# Changing a nanobody against a clostridial DUF327 protein, round by round

The target was a DUF327 domain-containing protein from Clostridia: MRVSLSPEFGLPKDLLIHKEQSGQKFSEQLNVAEKTHLKYQMDLEFNAINEIGQRLCKKMLLKDLKEYRQRIAEFLKICISQGFSFKENYFQTRYGRSKVLSMIKIVNQKLIDLAQELLLENRDSLKVMALVDEISGLLLDIYA

The starting nanobody, numbered sequentially rather than by an antibody scheme, was: EVQLVESGGGLVQAGGSLRLSCVASGINVSDSFIAWYRQPPGNERDWVATILDSSIKYADSVKGRFTVSRDNAKNTLYLQMNSLEPEDTATYYCWDLDNDIWGQGTLVTVSS

All structures and effects on binding here were computed, not measured, and reflect how a structure prediction model judged the interface.

## Round 1: D31N+D98N+D100E

D31N+D98N+D100E scored far below the starting design, which remained the running best. The variant could not be placed reliably on the target. In CDR3, D98 had lain against target K66 and formed a salt bridge with target R69, which neutral asparagine cannot do. That was a plausible cause, since D31 in CDR1 had bonded to R69 through its backbone and D100 had no consistent contact.

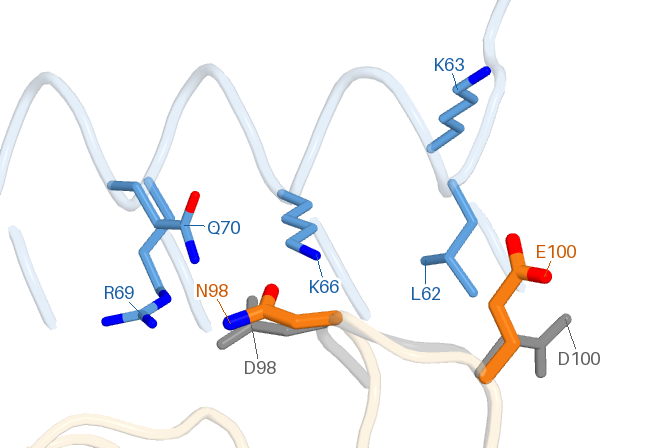
D98N and D100E overlaid on the earlier pose near target L62, K66 and R69, with old side chains gray, new ones orange and target residues blue. The close-ups each come from a single predicted structure, whose polar contacts are dashed; the text follows the consensus of the predictions, so the two can differ.

## Round 2: W95Y+N99D

W95Y+N99D was predicted to be beneficial and became the running best. In CDR3, the hydrogen bond from N99 to target K66 became a salt bridge from D99. Y95 kept the tryptophan's contact with target L119 but gave up L62, and binder L97 now also met L119. Pairing an acid with the lysine may have helped, though the two changes were not separated.

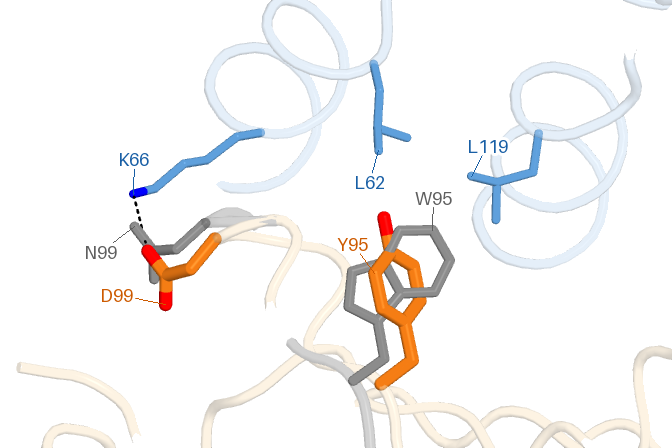
W95Y and N99D with target L62, K66 and L119.

## Round 3: F33Y+D98W

F33Y+D98W was expected to be a much weaker binder than the running best and was discarded. No dependable binding mode emerged. F33 in CDR1 had nestled against target L65, R69, I112 and A115, a largely nonpolar patch that might not accommodate a hydroxyl. D98W also replaced the acid paired with R69 with a bulky, uncharged ring.

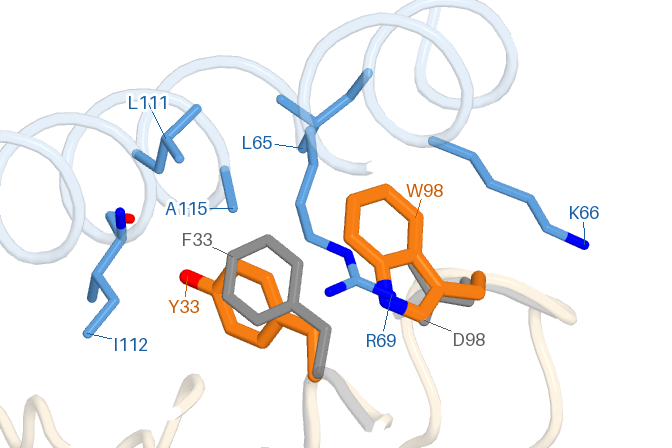
F33Y and D98W overlaid on the earlier pose beside target L65, K66, R69 and I112.

## Round 4: D98E+D99N

D98E+D99N scored far below the running best and was dropped. Its position on the target was uncertain. D99N removed the charge facing target K66, while D98E kept the one facing R69 but lengthened the side chain. The starting design had docked with N99, so the trouble may have lain in the combination.

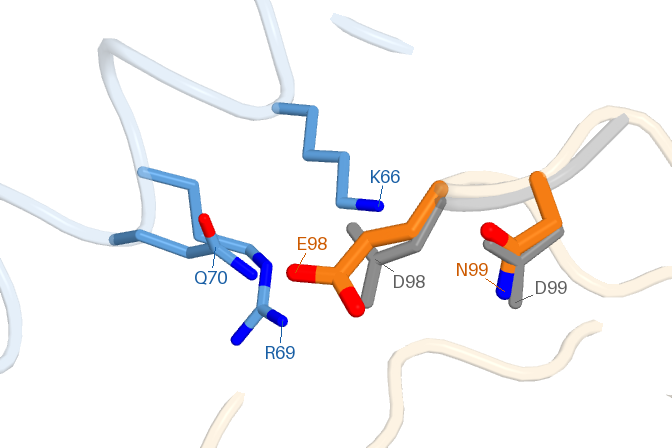
D98E and D99N overlaid on the earlier pose near target K66, R69 and Q70.

## Round 5: T50Q+L52K+S55T

The CDR2 changes T50Q+L52K+S55T were predicted to be strongly deleterious and were not kept. The model found no convincing placement. T50 had rested on target I112, L52 had sat among R69, N108, L111 and I112, and S55 had hydrogen-bonded to the backbone of K105. Lysine at 52 was the likeliest problem, bringing positive charge to a partly hydrophobic site beside an arginine.

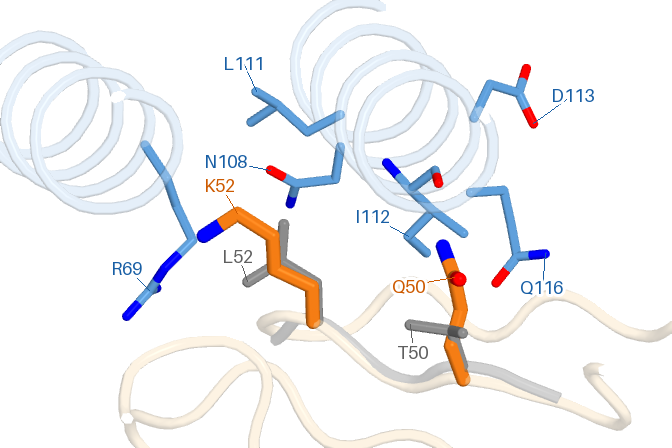
T50Q and L52K overlaid on the earlier pose near target R69, L111, I112 and Q116.

## Round 6: D53Y+K57L

With D53Y+K57L, the nanobody was expected to bind much more weakly, so the running best stood. The complex was no longer well defined. In CDR2, D53 had only grazed target N108, whereas K57 had lain along Q109 and I112 and formed a salt bridge with D113. Leucine could supply nonpolar contact but no charge, which may explain the drop.

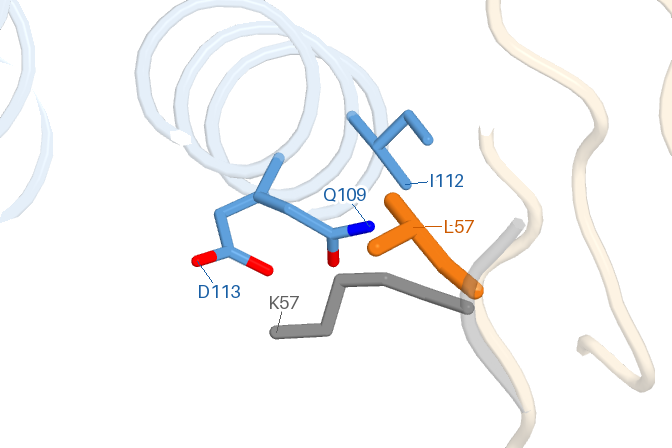
K57L overlaid on the earlier pose with target Q109, I112 and D113.

## Round 7: K57R+Y95W+D99N

K57R+Y95W+D99N scored far below the running best and was set aside. R57 preserved the contacts with target D113 and I112 but lost Q109. W95 regained target L62, while N99 no longer held K66 consistently. Binder F33 also came off target L65, and D98 off K66. Weaker engagement of K66 probably mattered, but the reversal of round 2 could not be separated from the effect of arginine.

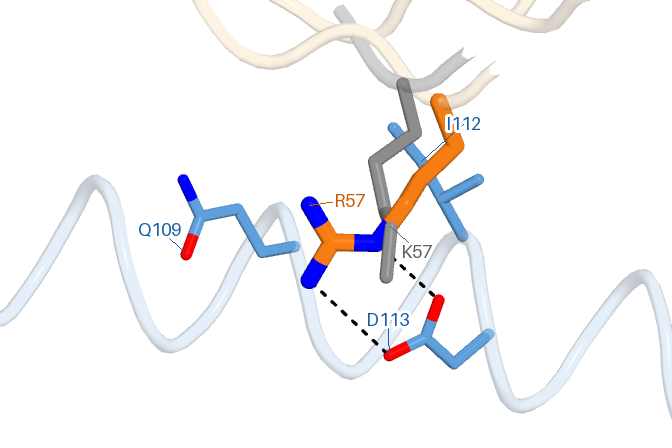
K57R with target Q109, I112 and D113.

## Round 8: L52Y+S54T

L52Y+S54T was predicted to be highly deleterious and went no further. The docking became unreliable. S54 in CDR2 had no regular partner on the target, so suspicion fell on position 52, where tyrosine may have been too large for the space among target R69, N108, L111 and I112.

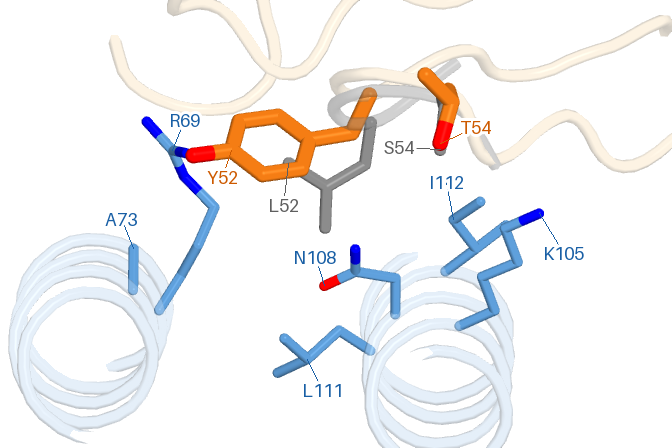
L52Y and S54T overlaid on the earlier pose near target R69, K105, N108 and I112.

## Round 9: S32A+L97V

S32A+L97V was predicted to be neutral and was not adopted. Position 32 in CDR1 made no lasting contact with either side chain. The shorter V97 in CDR3 left target L119 and just brushed L65 and A115, while framework Y37 picked up L119. Binder F33 lost target L65, and K57 lost Q109. The gains and losses apparently balanced.

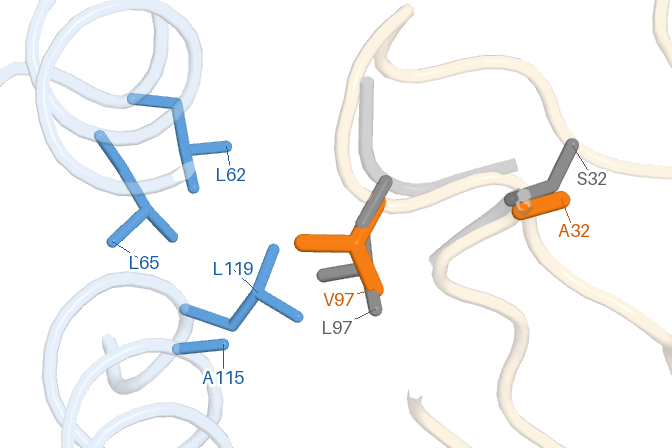
S32A and L97V with target L62, L65, A115 and L119.

## Round 10: I56D+D98Q

I56D+D98Q scored far below the running best and was rejected. The model could not settle on a bound arrangement. I56 in CDR2 had only skimmed target Q109, but D98Q again removed the acid beside K66 and R69. As in rounds 1 and 3, the missing salt bridge was a reasonable suspect, although the new charge at 56 could have contributed.

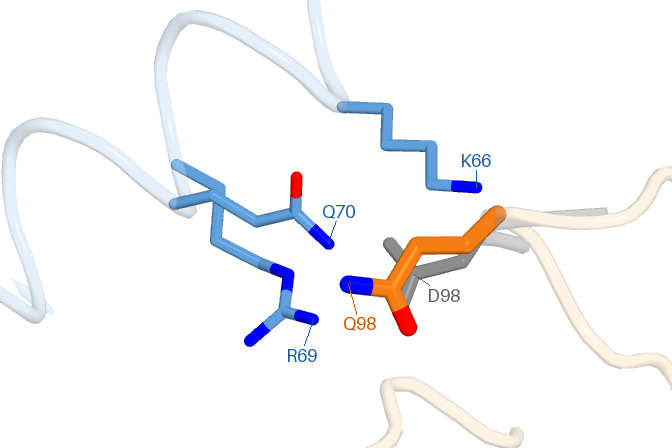
D98Q overlaid on the earlier pose with target K66, R69 and Q70.

## Round 11: S55T+L97V

S55T+L97V was expected to be a stronger binder and took over as the running best. S55 had bonded to the backbone of target K105; T55 instead hydrogen-bonded to N108 and rested against it. V97 traded target L119 for glancing contacts with L62, L65 and A115. Binder Y37 again took up L119, and F33 lost L65. Since L97V had been neutral alongside S32A, the gain more likely came from threonine, which offers both a hydroxyl and a methyl group.

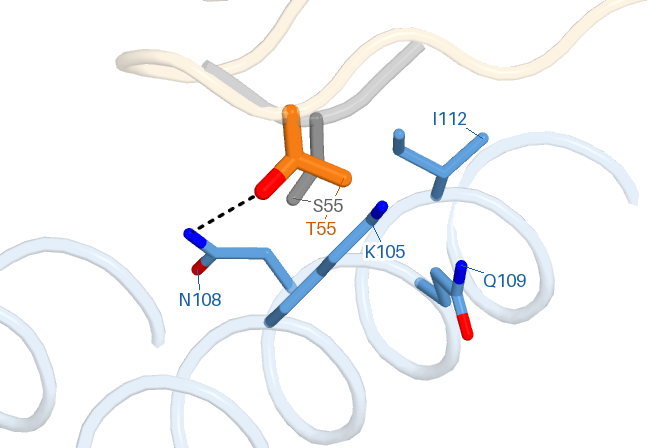
S55T with target K105, N108, Q109 and I112.

## Round 12: V97R+D98Y

V97R+D98Y was predicted to be strongly deleterious, leaving the running best in place. No trustworthy complex formed. Valine had lightly touched the nonpolar target residues L62, L65 and A115, an unpromising setting for arginine, and tyrosine could not replace the salt bridge to R69. Together the changes made CDR3 more positive opposite a basic patch, probably a poor match.

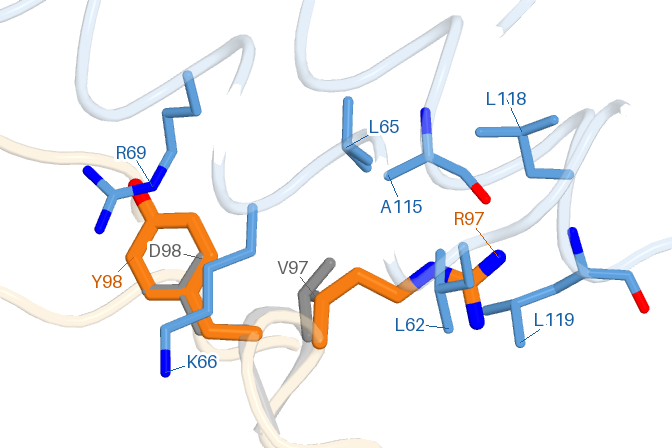
V97R and D98Y overlaid on the earlier pose near target L62, L65, K66 and R69.

## Round 13: L52P+D53M+Y95F

L52P+D53M+Y95F scored far below the running best and was abandoned. Its binding mode was unresolved. Proline may have distorted CDR2 and cost the leucine's contacts with target R69, N108, L111 and I112. The other changes looked milder, since D53 had scarcely reached target N108 and F95 retained the kind of ring that had met L119.

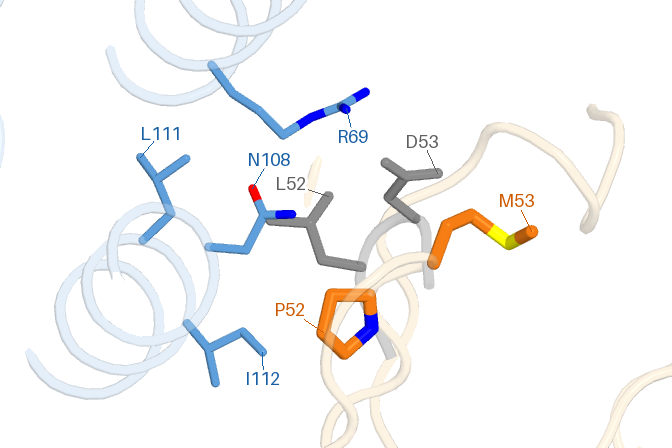
L52P and D53M overlaid on the earlier pose near target R69, N108, L111 and I112.

## Round 14: Y95L+D99E

Y95L+D99E scored about level with the running best and was not carried forward. L95 still met target L119, E99 kept the salt bridge to K66, and binder T55 added a contact with target Q109. This suggested that position 95 did not need a ring and that either acid could serve at 99.

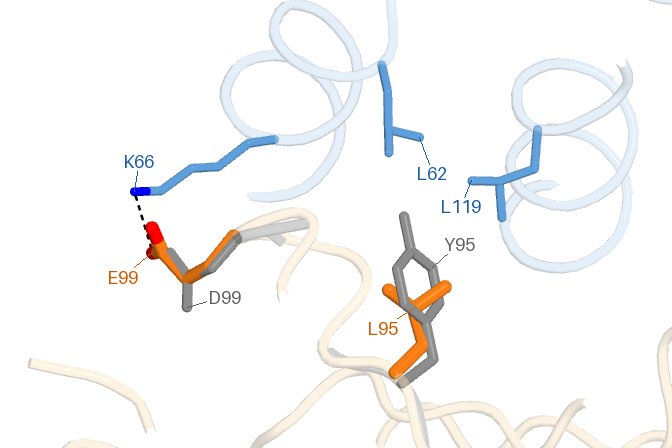
Y95L and D99E with target L62, K66 and L119.

## Round 15: L52Y+D99G

L52Y+D99G was expected to be a far weaker binder, and the running best was retained. The nanobody had no clear placement. As in round 8, tyrosine may have crowded the leucine's site beside target R69 and I112. Glycine also removed the salt bridge to target K66 and may have loosened CDR3.

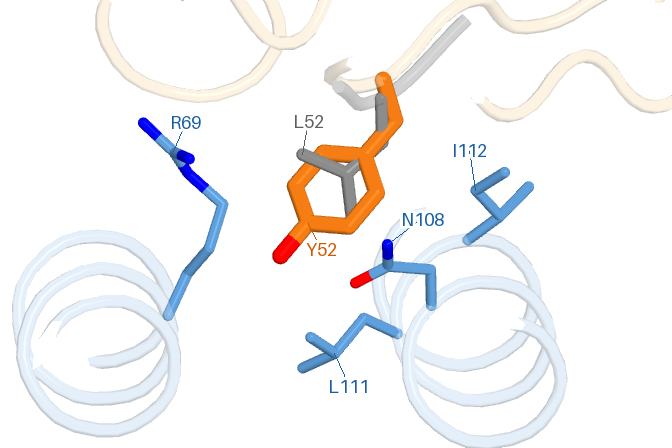
L52Y overlaid on the earlier pose with target R69, N108, L111 and I112.

## Round 16: F33M+L52I+D98E

F33M+L52I+D98E scored above the running best and replaced it. M33 kept target R69 and A115 while exchanging I112 for L111. I52 held R69 and I112 but released N108 and L111. E98 kept K66 and the R69 salt bridge, and now also lay against L65 and R69. Binder D31 regained its backbone hydrogen bond to R69, while Y37 lost target L119.

Flexible methionine and the longer acid may have fitted better around R69, though no change could be credited alone. Unlike in round 4, E98 had an acidic neighbor at 99.

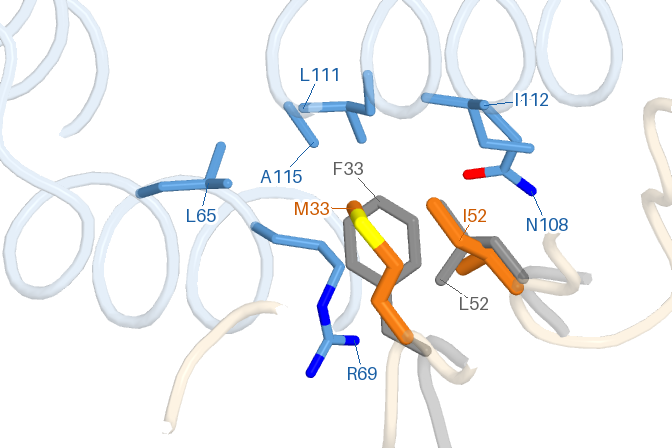
F33M and L52I with target L65, R69, L111, I112 and A115.

## The overall best design

The best design carried F33M+L52I+S55T+W95Y+L97V+D98E+N99D and scored far above the start, with a confidently predicted interface.

Its sequence was: EVQLVESGGGLVQAGGSLRLSCVASGINVSDSMIAWYRQPPGNERDWVATIIDSTIKYADSVKGRFTVSRDNAKNTLYLQMNSLEPEDTATYYCYDVEDDIWGQGTLVTVSS

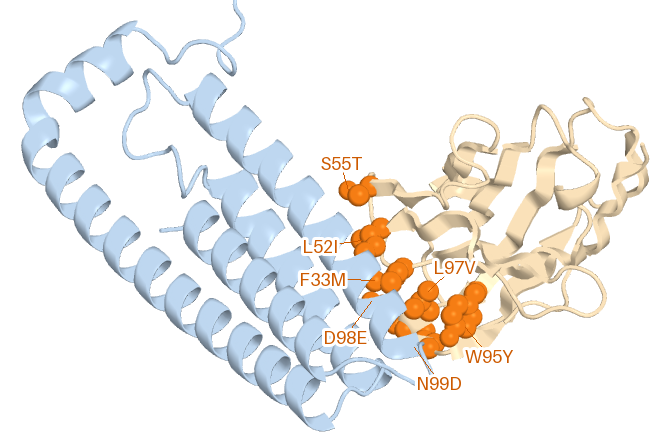
The whole final complex, with the target pale blue, the binder pale orange and side chains that differ from the start as orange spheres.

## What this target wants from a binder

On this helical surface, the predictions favored acids at binder positions 98 and 99, facing target R69 and K66, and lysine at 57, facing D113. Around target L111, I112 and A115, they favored hydrophobic side chains: methionine or phenylalanine at 33, and isoleucine or leucine at 52. Threonine at 55 suited target N108, and tyrosine or leucine at 95 covered L119. Binder D31, W47, T50 and D100 completed the modelled interface at target R69, Q116, I112 and L62, respectively.

The predictions disfavored variants that removed the charge at 57, 98 or 99, put lysine, tyrosine or proline at 52, or placed arginine at 97. Every change came with others, so these were patterns across combinations, with the most consistent support for an acid at 98 and a medium-sized aliphatic side chain at 52.